How do you grip a surface that mixes greasy side chains with small hydroxyls, charges and exposed backbone? The hydrophobic parts want to be covered, while every polar group buried alongside them needs a partner to replace the water it loses. That is the problem posed by a site on the killer toxin-like beta/gamma crystallin domain-containing protein from Streptomyces sp. DSM 15324.

The target sequence: MNVVAAAAVGIALATATQASAINYVDPSQCLSRDDLLMITHHGGGSPSNISCLANAGSLSGITIQQVNQVRTGNNVVQIWWSDGTSQIHQRWSTYNYNNRTITGITIR

The starting binder, a 116-residue nanobody: EVQLVESGGGLVQAGGSLRLSCAASGSISGIDATGWYRQAPGKQRVVVASIKSSGSTYYSNSVKGRFTISRDNAKNTVYLQMNSLKPEDTAVYYCWLLLINFEIYWGQGTQVTVSS

Every structure and binding effect here comes from a model's predictions, not from measurement. Numbering runs sequentially along each chain and follows no antibody scheme.

At the start, the binder's Tyr37, Trp96, Leu98, Ile104 and Trp106 gather around Leu31 on a short target helix. CDR3 also runs along the target strand at Ser48 to Ile50, while CDR2 meets the target's Asp26, Ser28 and Ser32. This nanobody is the first running best.

True or false: the Tyr58→Gly + Asn101→Asp design would outperform the running best? False, it is predicted to do far worse. The binder's Tyr58 had rested against target Ser32, while its Asn101 only grazed target Asn49. The new design has no reliable modelled placement. Losing the ring is a plausible cause, but the two edits cannot be separated.

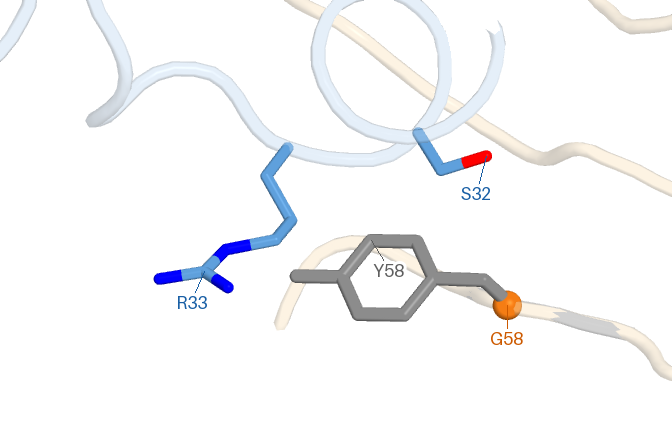
Tyr58→Gly overlaid on the earlier pose near target Ser32 and Arg33, with the old side chain gray, the new one orange and target residues blue. Each close-up shows one of several predicted models, with close polar atoms joined by dashes; the discussion ignores those that don't recur across predictions.

How's binding affected by Phe102→Asp + Ile104→Leu? Positively, the model predicts, and this becomes the running best. Asp102 gives up the phenylalanine's contact with target Pro27 but retains the backbone hydrogen bond to target Asn49. Leu104 still covers target Leu31 and pairs with the backbone of target Ser48, though it loses contact with target Ile50. The binder's Val47 also loses a backbone bond to target Asp34. These losses do not explain the gain.

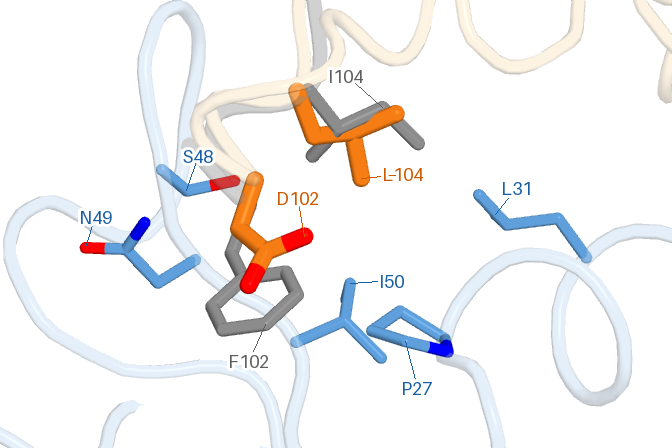
Phe102→Asp and Ile104→Leu beside target Pro27, Leu31 and Ser48 to Ile50.

How would Trp96→Leu + Asp102→Ser change the binder's engagement with the target? It greatly weakens predicted engagement. Leu96 still reaches target Leu31, but Ser102 loses the bond to target Asn49. Farther away, binder Ser50 lets go of target Ser32, and the salt bridge from binder Lys52 to target Asp26 breaks. A new contact between binder Glu103 and target Pro47 apparently cannot compensate.

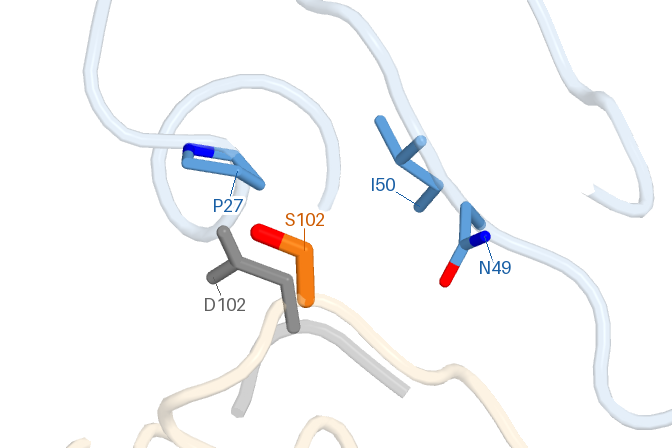
Asp102→Ser with target Pro27, Asn49 and Ile50.

What's the likely effect of Tyr58→Asn + Trp96→Met? A large predicted loss in binding. The two aromatic rings had lain against the target's Ser32 and Leu31, respectively, and without them the model finds no convincing complex. An amide and a flexible thioether may be poor substitutes for broad, flat surfaces.

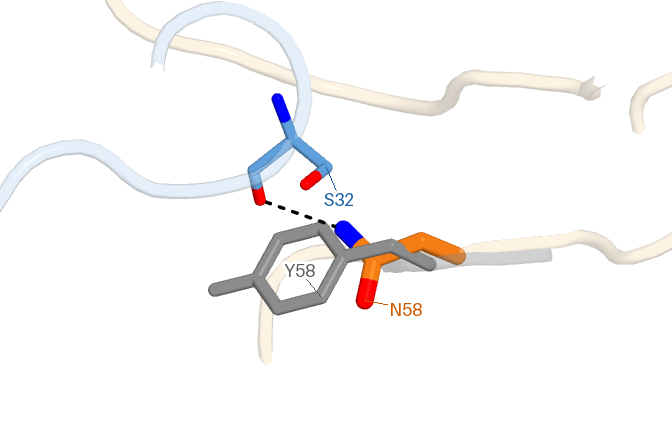
Tyr58→Asn next to target Ser32.

In which direction does Leu98→Val + Leu104→Glu shift affinity? Downward, with a steep drop expected. Leu98 had spanned the target's Pro27, Ser28 and Leu31, and Leu104 had covered that same leucine. No trustworthy pose remains. Valine has less reach and glutamate brings charge to a greasy patch, so either could be responsible.

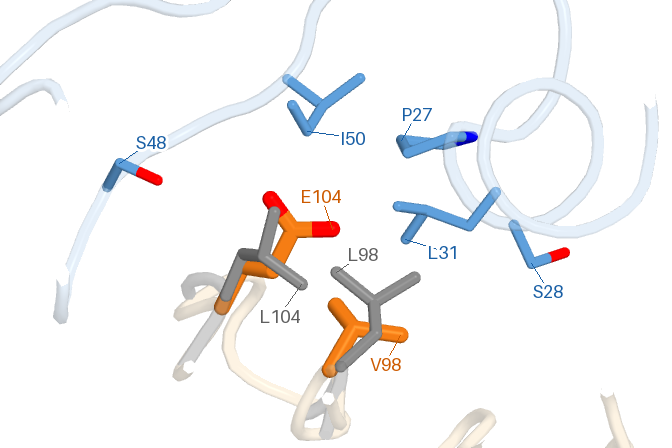
Leu98→Val and Leu104→Glu overlaid on the earlier pose, with target Pro27, Ser28, Leu31, Ser48 and Ile50.

Is it true that Ala33→Trp + Tyr58→Arg would leave binding unaffected? No, predicted binding falls sharply. The binder's Ala33 only brushed target Ser28, and tryptophan may be too bulky for that spot. Arginine, meanwhile, replaces the ring against target Ser32. The model cannot place this design with confidence, so neither explanation can be checked.

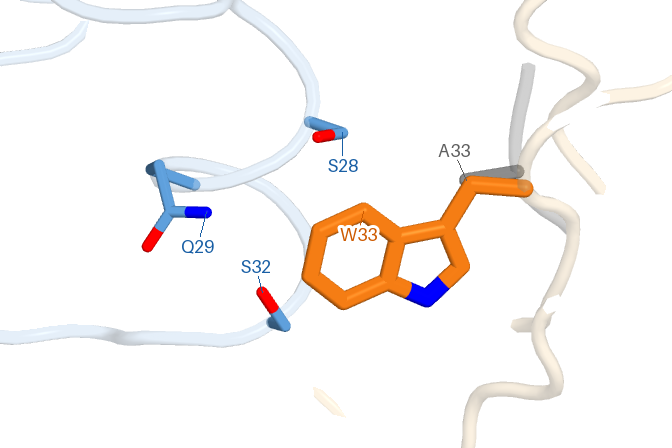
Ala33→Trp near target Ser28, Gln29 and Ser32.

True or false: Tyr58→Asp + Leu104→Phe would beat the running best? False, it is expected to fall far short. Asp58 hardly reaches target Ser32. Phe104 keeps the backbone pairing with target Ser48 and touches target Leu31 and Ile50, and binder Arg45 gains a bond to target Gln69. However, binder Tyr37 loses its hold on the target's Cys30, Leu31 and Arg71, which suggests that a good local fit can hide costs elsewhere.

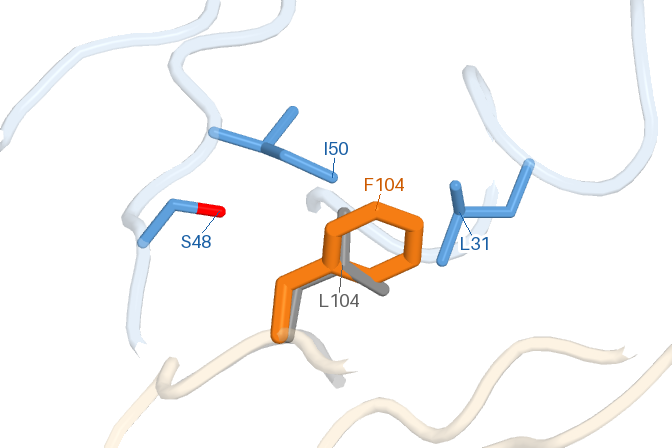
Leu104→Phe among target Leu31, Ser48 and Ile50.

How's binding affected by Leu98→Ile + Tyr105→Pro? Very negatively, according to the prediction. Leu98 had lain on the target helix and Tyr105 on target Pro47, but the binder's position is now uncertain. Isoleucine branches closer to the backbone, while proline removes an aromatic ring and constrains the chain. Either might upset the fit of CDR3.

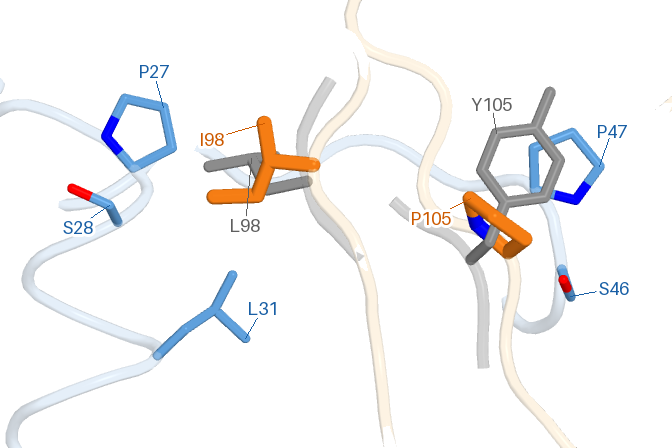
Leu98→Ile and Tyr105→Pro overlaid on the earlier pose, with target Pro27, Ser28, Leu31, Ser46 and Pro47.

How would Glu103→Asn + Tyr105→Phe change engagement? It weakens modelled engagement, though less severely than the earlier losses. Glu103 had only skimmed target Ser48 and Asn49, whereas Asn103 sits against target Pro47. Phe105 keeps the tyrosine's contact with that proline and adds target Ser46. The contacts do not account for the decline, although the missing charge or hydroxyl may matter.

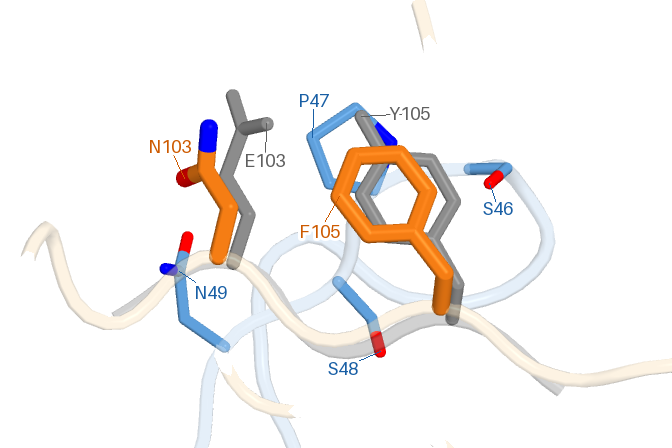
Glu103→Asn and Tyr105→Phe along target Ser46 to Asn49.

What's the likely effect of Asp32→Glu + Tyr105→Ser? The model expects a heavy loss in binding and offers no dependable pose. The binder's Asp32 sat near the like charge of target Asp26, and glutamate keeps that charge on a longer arm. Serine takes away the ring that covered target Pro47.

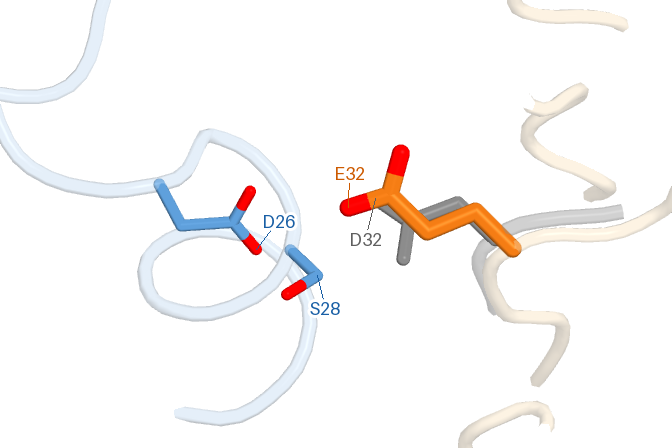
Asp32→Glu overlaid on the earlier pose, near target Asp26 and Ser28.

Which way does Trp96→Tyr + Leu98→Ile move affinity? Far downward, by the model's estimate. Both original side chains helped enclose target Leu31, and with their replacements no clear binding arrangement emerges. These edits look conservative, so the result suggests that exact size and shape matter around this leucine.

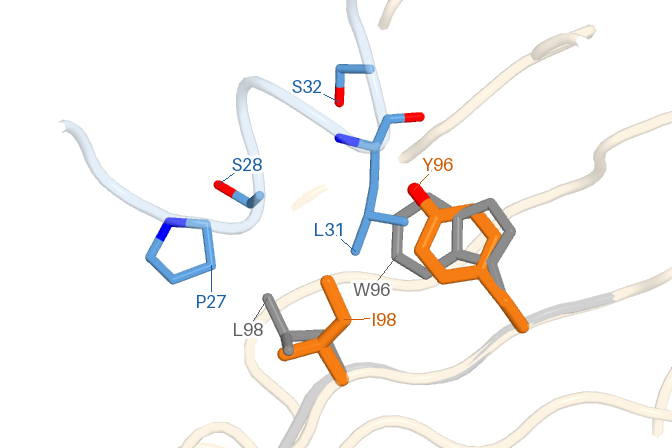
Trp96→Tyr and Leu98→Ile overlaid on the earlier pose, with target Pro27, Ser28, Leu31 and Ser32.

Is it true that Tyr105→Val would leave binding unaffected? No, computed binding drops steeply, and the binder no longer docks convincingly. Here a single edit bears the blame. Tyr105 had rested on target Pro47, and aromatic faces pair well with proline rings. Valine is hydrophobic too, but probably too short to do the same job.

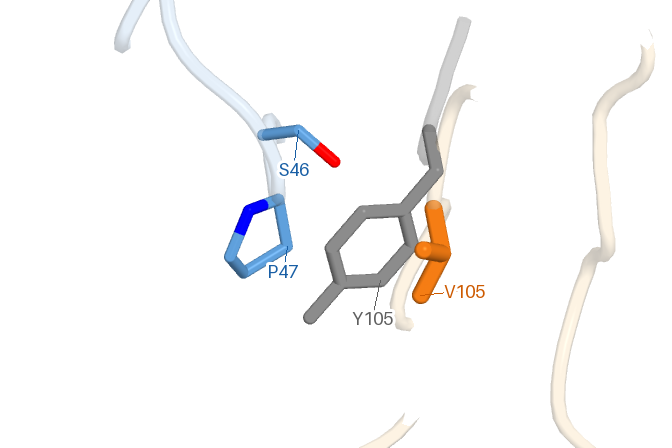
Tyr105→Val beside target Ser46 and Pro47.

True or false: Trp96→Met + Leu104→Ser would outperform the running best? False, it is predicted to underperform badly, with no credible pose. Both old residues touched target Leu31, and Leu104 also paired with the backbone of target Ser48. Serine could in principle make that backbone bond, so lost hydrophobic cover seems the likelier problem.

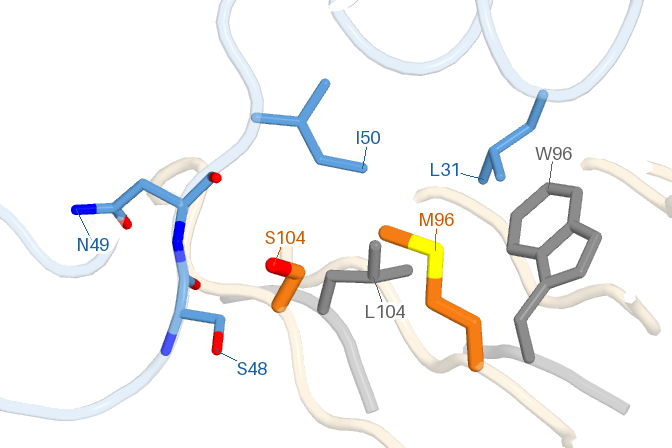
Trp96→Met and Leu104→Ser with target Leu31 and Ser48 to Ile50.

How's binding affected by Asp32→Thr + Leu104→Asp? Negatively, by a wide predicted margin, and the complex is too uncertain to read. Threonine removes the negative charge near target Asp26, but aspartate introduces one where leucine met target Leu31. The cost of burying a carboxylate could easily mask any relief.

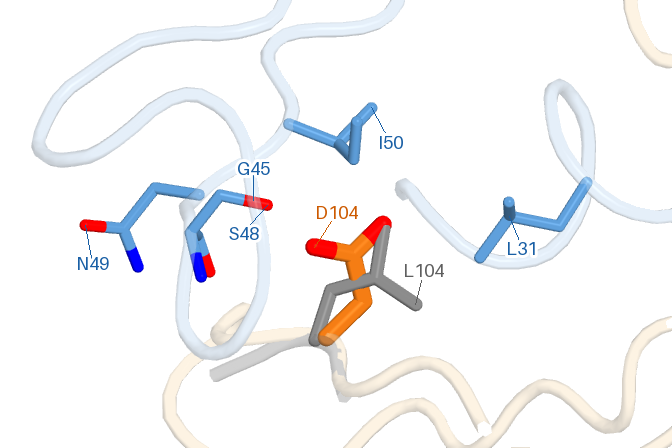
Leu104→Asp overlaid on the earlier pose, with target Leu31, Gly45 and Ser48 to Ile50.

How would Asp32→Asn change engagement? It strengthens predicted engagement, giving a new running best. Where two carboxylates had faced each other, the binder's Asn32 now hydrogen bonds to target Asp26. A nearly identical shape appears to turn repulsion into attraction, and the design gains even though binder Lys52 loses its salt bridge to the same aspartate.

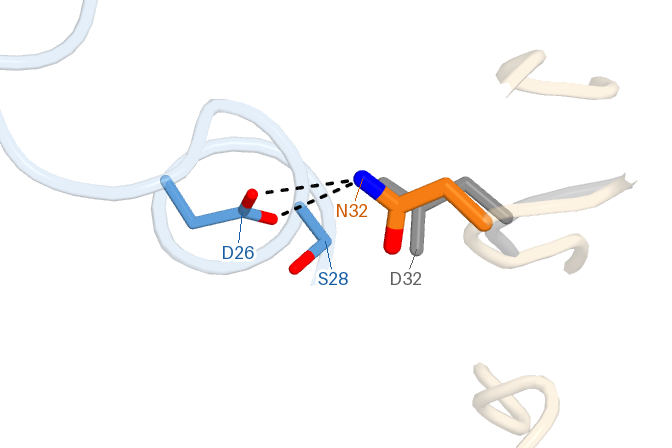
Asp32→Asn beside target Asp26 and Ser28.

What's the likely effect of Lys52→Gln + Ser54→Gly? A predicted gain in binding, so both edits join the running best. Lys52, now without its salt bridge, was only grazing target Ser28, whereas Gln52 hydrogen bonds to it. Binder position 54 makes no lasting target contact before or after. The new bond is an appealing explanation, but glycine could also help by letting the loop relax.

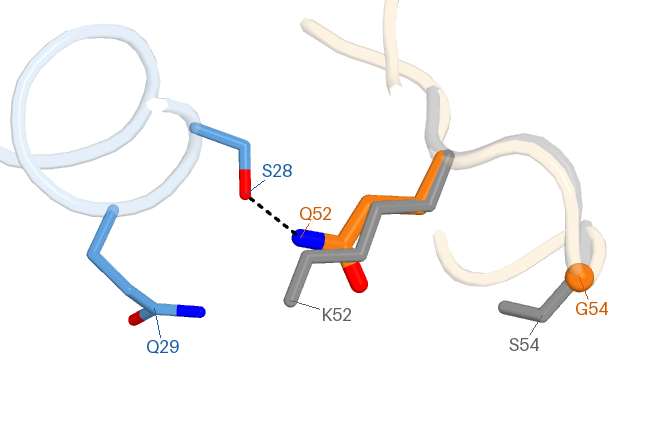
Lys52→Gln and Ser54→Gly with target Ser28 and Gln29.

In which direction does Ser50→Lys shift affinity? Downward, and the predicted drop is large. The binder's small Ser50 had nestled against target Ser32 and hydrogen bonded to it. Lysine merely skims target Ser28 and Gln29, and the whole binder shifts. Its Asn32 loses the bond to target Asp26, and its Tyr37 loses those to the backbone of target Cys30 and Leu31. There is probably no room here for a long, charged side chain.

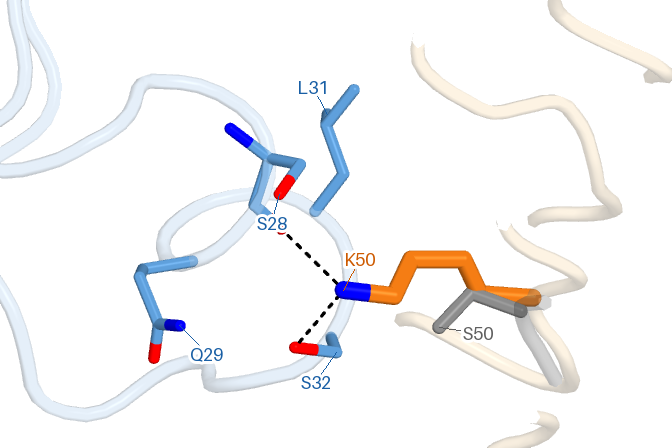
Ser50→Lys near target Ser28, Gln29, Leu31 and Ser32.

Is it true that Asn32→His + Leu104→Met would leave binding unaffected? No, modelled binding is far weaker. His32 still bonds to target Asp26 and now presses against it, while Met104 preserves the leucine's contacts with target Leu31, Ser48 and Ile50. Yet binder Tyr37 loses both its packing against target Leu31 and its bonds to the helix backbone. One or both replacements may nudge the surfaces out of alignment.

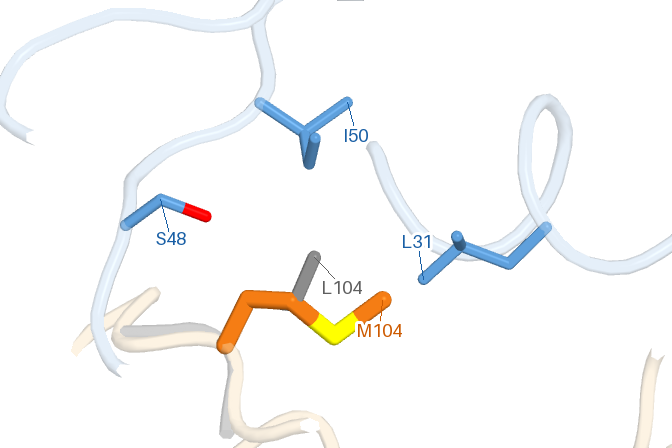
Leu104→Met among target Leu31, Ser48 and Ile50.

The best design overall carries Asp32→Asn + Lys52→Gln + Ser54→Gly + Phe102→Asp + Ile104→Leu. It is predicted to bind far better than the starting nanobody, and its interface is modelled with confidence.

Its sequence: EVQLVESGGGLVQAGGSLRLSCAASGSISGINATGWYRQAPGKQRVVVASIQSGGSTYYSNSVKGRFTISRDNAKNTVYLQMNSLKPEDTAVYYCWLLLINDELYWGQGTQVTVSS

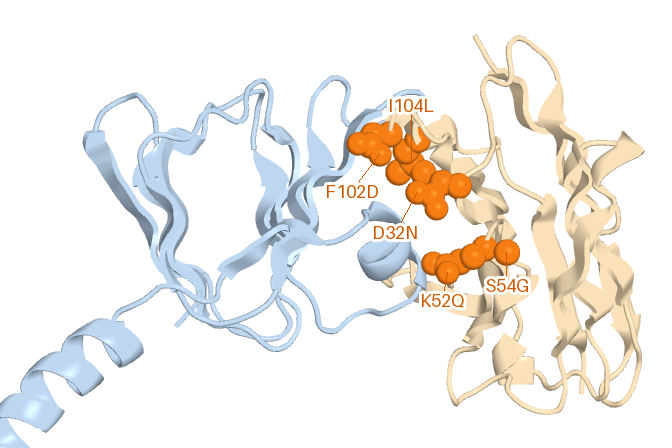
The whole final complex, with the target pale blue, the binder pale orange and side chains that differ from the start as orange spheres.

So what does this target want? The predictions favor a closely fitted hydrophobic collar around its Leu31, built from the binder's Tyr37, Trp96, Leu98 and Leu104, with Tyr37 also hydrogen bonding to the target's helix backbone and Arg71. Alongside, binder positions 102, 104 and 106 make backbone bonds to target Asn49, Ser48 and Ser46, and binder Tyr105 lays an aromatic ring on target Pro47.

On the polar side, they favor neutral hydrogen-bonding partners: binder Asn32 for target Asp26, binder Gln52 for target Ser28, and a small Ser50 on the binder for target Ser32. Binder Tyr58 also looks worth keeping against that serine, although it is only ever changed alongside another residue.

The predictions argue against an acid facing target Asp26, a long charged side chain at binder position 50, and losing the ring at 105. On the less direct evidence of paired edits, they also discourage reshaping binder positions 96 and 98, putting polar or charged residues at 104, and any change that pulls Tyr37 off the target helix.